Designing a minibinder against a Waedenswilvirus virion structural protein

This site on a virion structural protein from Waedenswilvirus poses a problem of mixed chemistry. A binder has to cover aromatic and aliphatic side chains while accommodating the backbone groups, hydroxyls and carboxylates around them, which are costly to bury without hydrogen-bond partners.

Target sequence: MTQITFKRGSTFAYRIEIPSSFKDGYFASWEVYAQLRQARNDQGDGLIANLTAEWDSLTKTRAVLIGHPVTKHWPLGEAELDIVFVSSDGFKVSSETITVKIERGITR

Starting minibinder, 75 residues: MSELAKEFVAELKKNLSEIKEKLKSEKEKGGIYFLPFKLGDKLYLVPIDLRDKDKTEVTIEFEDENDKVTLTLPL

Predicted structure:
């Protein structure tokens, strides 16, 4: 299970590498989306944020950049994110889930 | 083989049963599926091509600037 730890109040920004033999730019026509949600099964939708999600560049498509600038009010605890890819043919696929442990930072 | 490639292979083997079950399930949908890995301090999404429904094996490739690992995994 893939997990990262994040101190809220910092800028949320991660580079996720695409380490494959696909040629540079292979995914240029693919859209990427990401959301962060509480891992909990409360009855609400649990949405913490719609993350920005984009390819590193359309000439490379070797990494997805995800982020959000304002995080100081994010709930503490376990959250989950995945990356949704939409191919040029409209084929939609979600990555396997990444767990994000949201912690309180010391400096506020 | 680079240290990063060795780490990928080790992590893949460590979770092999779980990964095979997930890929079997995702193969019914077809398309390209993305598996997350954390290797050291870096995050990766490894694309796995499941578009050929007649294949009973899947190829998993991990390529960076300095190294390439290719594994064939029977499903």

The binder meets the target mainly through its first three strands, with its first helix alongside. All structures and binding outcomes here come from computation rather than experiment. Each candidate makes one or more swaps in the binder and is compared with the parent, the best design up to that point.

Lys38Ala+Phe62His, in strands 1 and 3, is expected to be a weaker binder than the starting design. Position 38 only grazes target Thr2 and Gln3 either way. Phe62 rests against target Pro19, which the more polar histidine hardly reaches, and neighboring binder residues lose contacts with target Pro19, Ser20 and Ser21. A looser hold on that loop may be responsible.

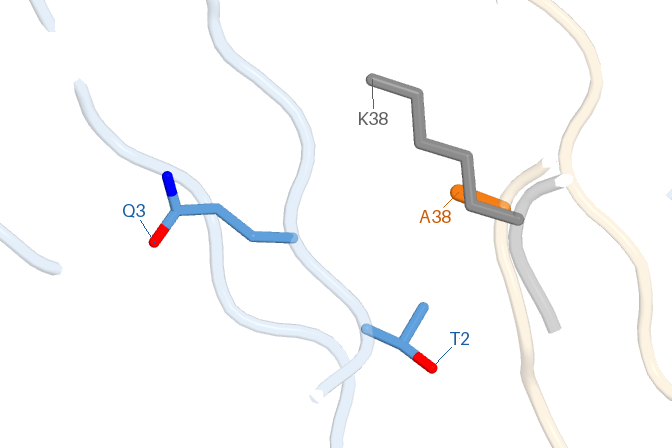
Lys38Ala beside target Thr2 and Gln3, with the old side chain gray, the new one orange and target residues blue. Here and below, any dashes link polar atoms that lie close in one sampled model; a bond that most other predictions lack is treated as absent in the text.

Phe34Lys+Glu61Leu, also in strands 1 and 3, is predicted to be severely damaging. No reliable binding arrangement emerges. In the parent, Phe34 lies among target Phe27, Trp30, Phe85, Val93 and Ser95, while Glu61 hydrogen-bonds to target Ser21. A charge in that greasy pocket is the likelier problem, although leucine also gives up a polar side chain.

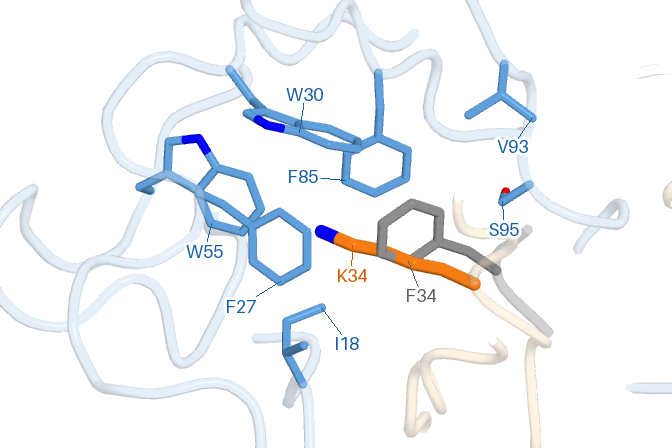
Phe34Lys laid onto the parent's pose, with target Ile18, Phe27, Trp30, Trp55, Phe85, Val93 and Ser95.

With Ile32Ala+Lys68Glu, in strands 1 and 4, predicted binding is greatly reduced, and the binder cannot be placed with confidence. Ile32 covers target Phe22, Tyr26 and Trp30, whereas Lys68 just brushes target Ser21. Alanine is probably too short to cover those rings, but the charge reversal may contribute too.

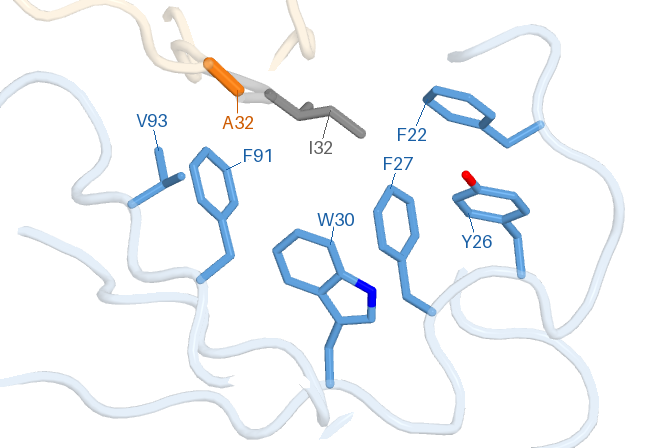
Ile32Ala among target Phe22, Tyr26, Phe27, Trp30, Phe91 and Val93.

Lys22Ile+Glu63Lys, in helix 1 and strand 3, is predicted to boost binding and becomes the parent. Ile22 still touches target Glu96, though the salt bridge is gone. Lys63 keeps the backbone hydrogen bond to target Pro19 and extends its packing from target Ser20 to Ser21, whose backbone gains a bond from binder Glu61. A closer fit to this loop could explain the gain, but neither swap is tested alone.

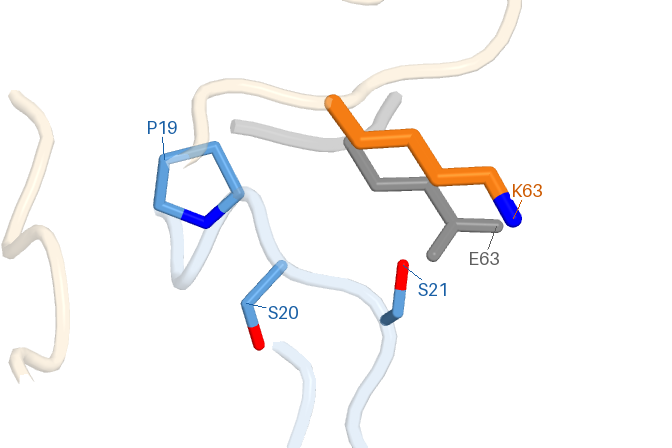
Glu63Lys beside target Pro19, Ser20 and Ser21.

Glu18Lys+Leu71Phe, in helix 1 and strand 4, is computed to be favorable, and both swaps are carried forward. Position 18 only skims target Met1 before and after, and neither side chain at 71 has a lasting target contact. The contacts do not explain the improvement.

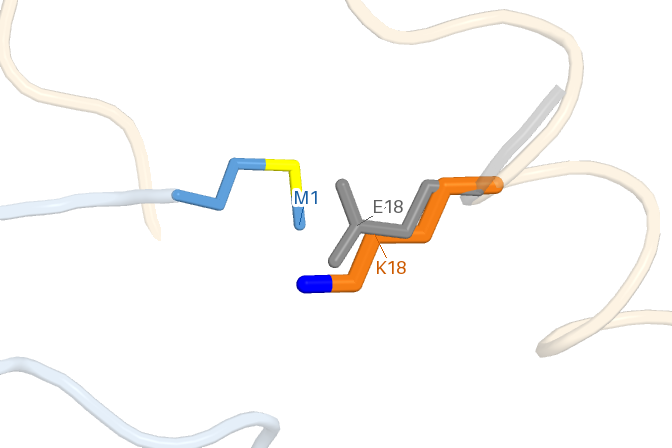
Glu18Lys near target Met1.

Lys38Met+Pro47Asp, in strands 1 and 2, is predicted to diminish binding sharply, leaving no dependable model of the complex. Lys38 is peripheral, but Pro47 nestles against target Ile18, Ser20 and Phe22. Replacing its rigid nonpolar ring with a carboxylate plausibly accounts for much of the loss.

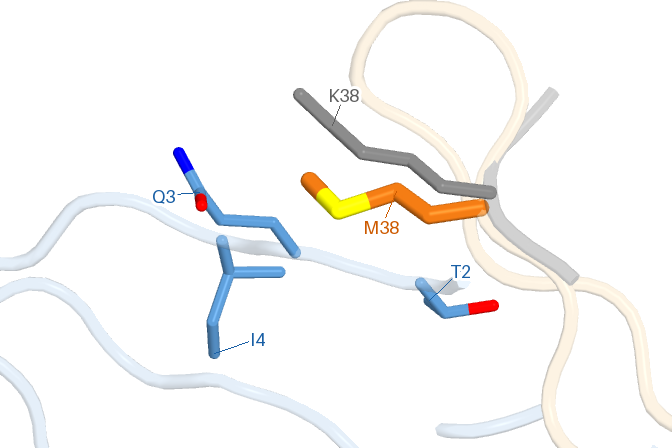
Lys38Met laid onto the parent's pose, near target Thr2, Gln3 and Ile4.

Glu61Arg, in strand 3, is expected to be a much weaker binder. Glutamate hydrogen-bonds to both the side chain and backbone of target Ser21. Arginine instead bonds to target Ser20 and Ser21 through its own backbone, and the binder shifts. Binder Ile32 leaves target Phe22, Pro36 loses its packing with target Thr2, and Tyr33 loses its bond to the target Glu96 backbone. The local gains seem to come at the expense of strand 1.

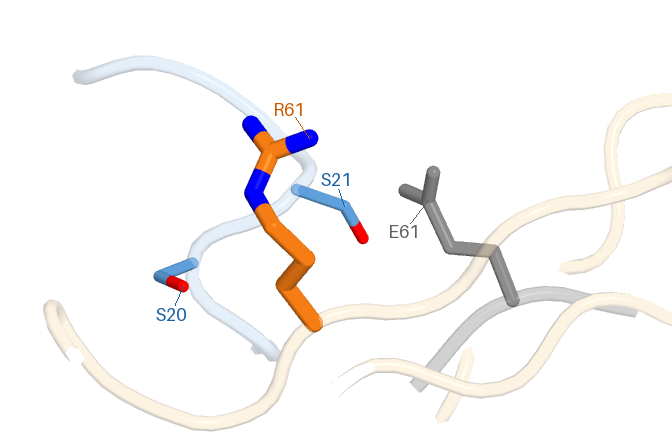
Glu61Arg with target Ser20 and Ser21, the parent laid onto the new pose.

Phe62Ala+Lys63Val, both in strand 3, is computed to be highly unfavorable. The parent's residues hold target Pro19, Ser20 and Ser21, while neither smaller replacement keeps a steady contact. Binder Ile22 and Ile32 also lose packing. As with the earlier histidine, removing the phenyl ring from target Pro19 may matter, though again a second swap is present.

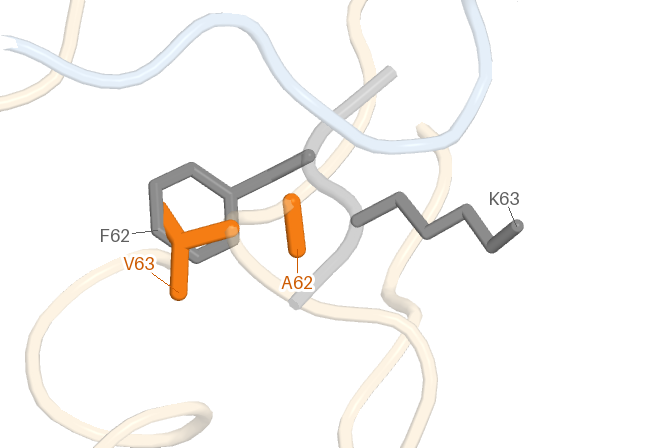
Phe62Ala+Lys63Val, with the parent laid onto the new pose.

Pro36Ser, in strand 1, is predicted to be advantageous and joins the parent. Proline touches target Thr2, Glu96 and Ile98 and bonds to Thr2 through its backbone. Serine retains all this, adds a backbone bond to Glu96, and uses its hydroxyl to bond with both Thr2 and Glu96. The backbone of binder Phe37 now bonds to target Thr2 too. The likely benefit is that serine supplies an amide hydrogen and a hydroxyl, both absent from proline, with little bulk.

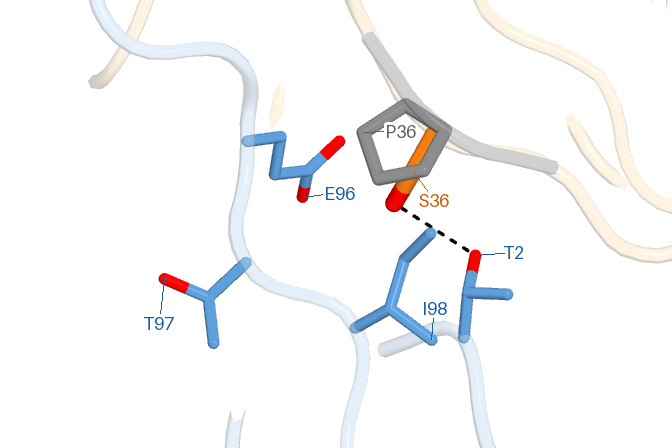
Pro36Ser among target Thr2, Glu96, Thr97 and Ile98.

With Ser36Ile, at the same position, predicted binding is reduced. Isoleucine preserves the backbone bonds to target Thr2 and Glu96 and lies against target Ser95, Glu96 and Ile98, but its side chain cannot hydrogen-bond. Extra hydrocarbon appears to be a poor trade for the hydroxyl.

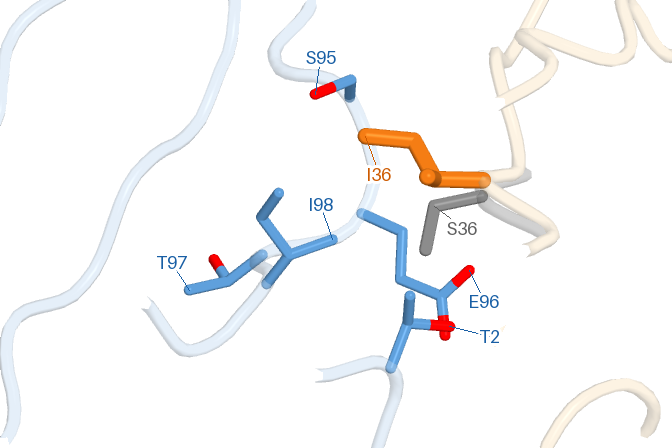
Ser36Ile among target Thr2, Ser95, Glu96, Thr97 and Ile98.

Lys29Arg, in helix 1, leaves predicted binding essentially unchanged. Lysine scarcely reaches target Phe91, while arginine leans on it and hydrogen-bonds to the backbone of target Lys92. These added contacts bring no clear benefit, and the parent keeps lysine.

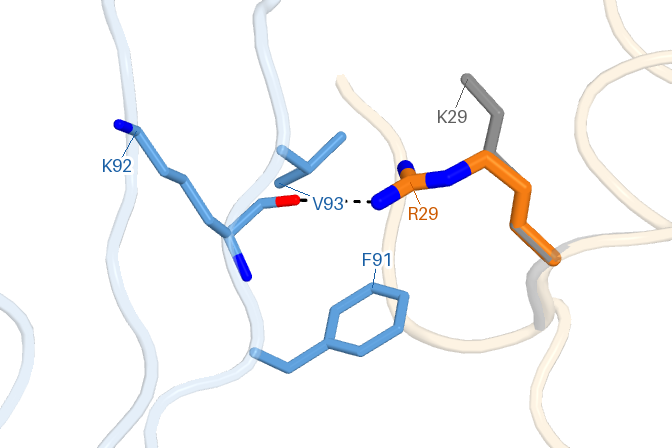
Lys29Arg beside target Phe91, Lys92 and Val93.

Lys63Thr, in strand 3, is predicted to be tolerated, but is not adopted. Threonine stays against target Ser20 while the backbone bond to target Pro19 disappears. Neither that bond nor the positive charge seems essential in this parent.

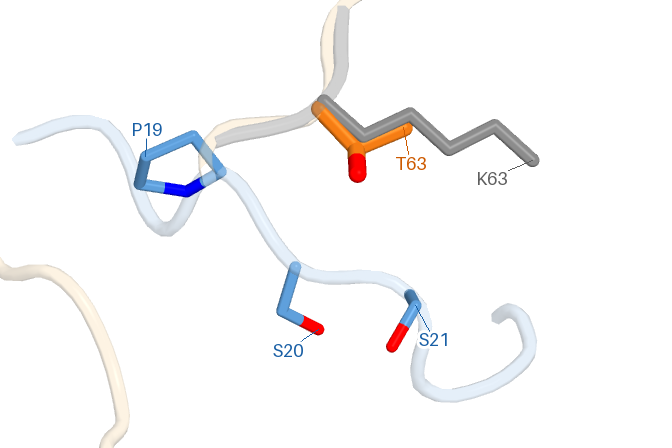
Lys63Thr beside target Pro19, Ser20 and Ser21.

Ser36Lys, in strand 1, is predicted to be very damaging, and no trustworthy placement is found. Lysine might seem a natural partner for target Glu96, but it is probably too long for the space where serine bridges target Thr2 and Glu96.

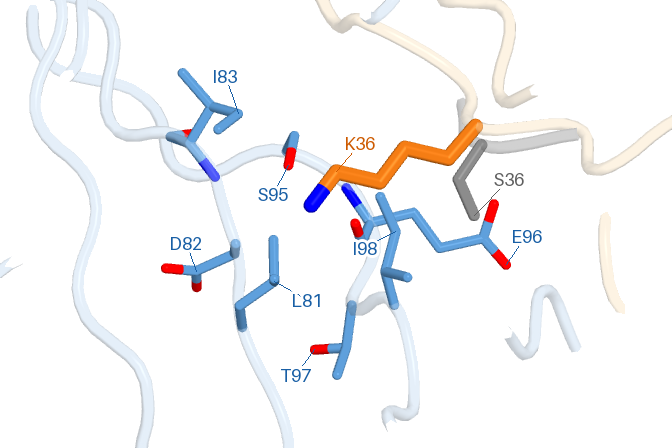
Ser36Lys laid onto the parent's pose, with target Leu81, Asp82, Ile83 and Ser95 through Ile98.

Glu28Lys, in helix 1, is computed to be about neutral, so the parent stands. Neither side chain consistently meets the target, which may be why reversing the charge matters little. A new contact between binder Asn15 and target Met1 makes no evident difference.

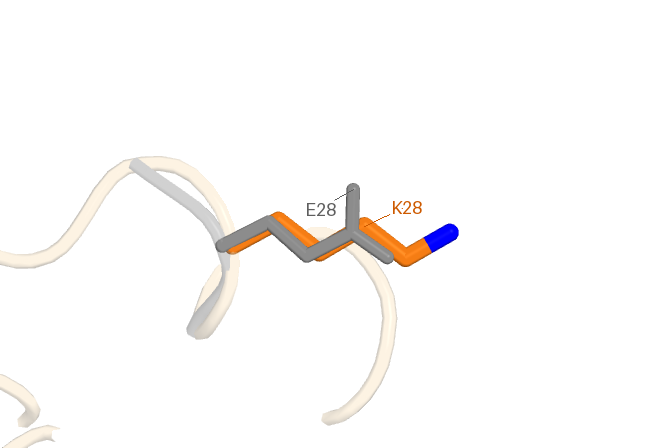
Glu28Lys on the binder.

For Ile48Val+Glu61Asp, in strands 2 and 3, predicted binding is about the same, and neither swap is kept. Position 48 has no persistent target contact. Aspartate, like glutamate, hydrogen-bonds to target Ser21, suggesting that the shorter acid can do the same job.

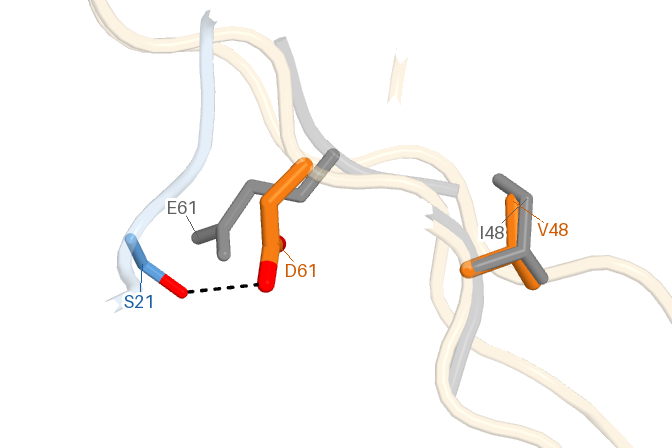
Ile48Val+Glu61Asp with target Ser21.

Lys68Ser, in strand 4, is predicted to be tolerated without improving on the parent. A glancing contact with target Ser21 vanishes, as does the packing of binder Ser36 against target Ile98. Lysine stays, but appears dispensable, which adds to the suspicion that Ile32Ala drove the earlier loss, without clearing glutamate at 68.

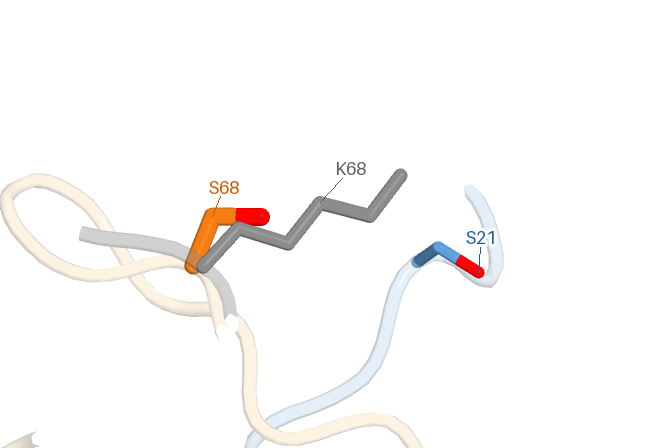
Lys68Ser near target Ser21.

Ser36Asn+Phe37Leu, both in strand 1, is expected to be a far weaker binder. Asparagine hydrogen-bonds to target Thr2 and the target Thr97 backbone, but lacks serine's side-chain bond to target Glu96. Leu37 loses the backbone bond to target Thr2. Polarity alone may not suffice at 36, although losing the neighboring ring could also be responsible.

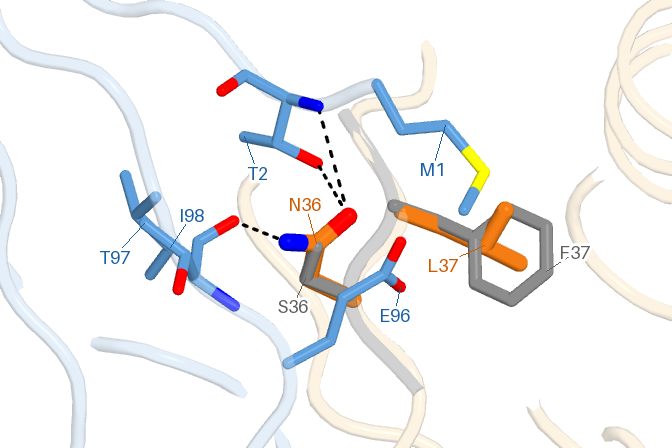
Ser36Asn+Phe37Leu with target Met1, Thr2, Glu96, Thr97 and Ile98.

Ser36Met+Leu45Thr, in strands 1 and 2, is predicted to diminish binding greatly. Methionine reaches target Ile16 and Ser95 but forfeits the hydroxyl's bonds. Thr45 keeps the backbone pairing with target Glu17 and contact with target Ile16 and Phe85, yet no longer reaches target Ile83 or Ser95. Lost hydrogen bonds and a less well filled hydrophobic patch may both contribute.

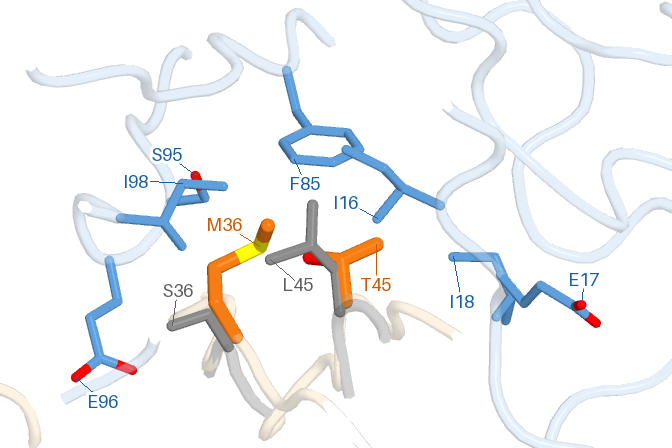
Ser36Met+Leu45Thr with target Ile16, Glu17, Ile18, Phe85, Ser95, Glu96 and Ile98.

The best design overall carries Glu18Lys+Lys22Ile+Pro36Ser+Glu63Lys+Leu71Phe. It is expected to be a much stronger binder than the starting design, and its interface is modelled with confidence.

Final sequence: MSELAKEFVAELKKNLSKIKEILKSEKEKGGIYFLSFKLGDKLYLVPIDLRDKDKTEVTIEFKDENDKVTFTLPL

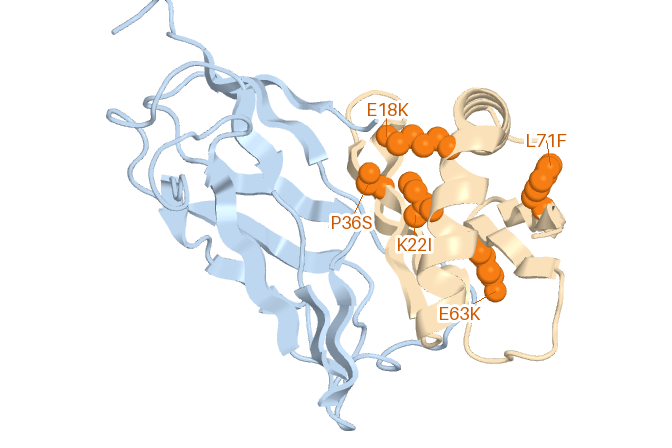
The final complex, with the target pale blue, the binder pale orange and side chains that differ from the start as orange spheres.

The predictions favor a binder that pairs backbone to backbone with target Glu96 and Glu17, through binder Phe34 and Leu45, and covers the nearby hydrophobic surface. That means an aromatic ring at 34 for target Phe27, Trp30 and Phe85, sizeable aliphatic side chains at 32, 43 and 45, proline at 47 against target Ile18 and Phe22, and phenylalanine at 62 over target Pro19. These preferences are inferred from contacts and paired swaps.

The clearest predicted preference is for serine at binder position 36, small enough to fit and able to bond to both target Thr2 and Glu96. An acid at 61 suits target Ser21, while 28, 29, 63 and 68 allow some variation. Lys18, Ile22 and Phe71 belong to favorable pairs, though their individual worth is unknown. The predictions argue against bulk at 36, arginine at 61, and shrinking or charging the binder's hydrophobic contact residues.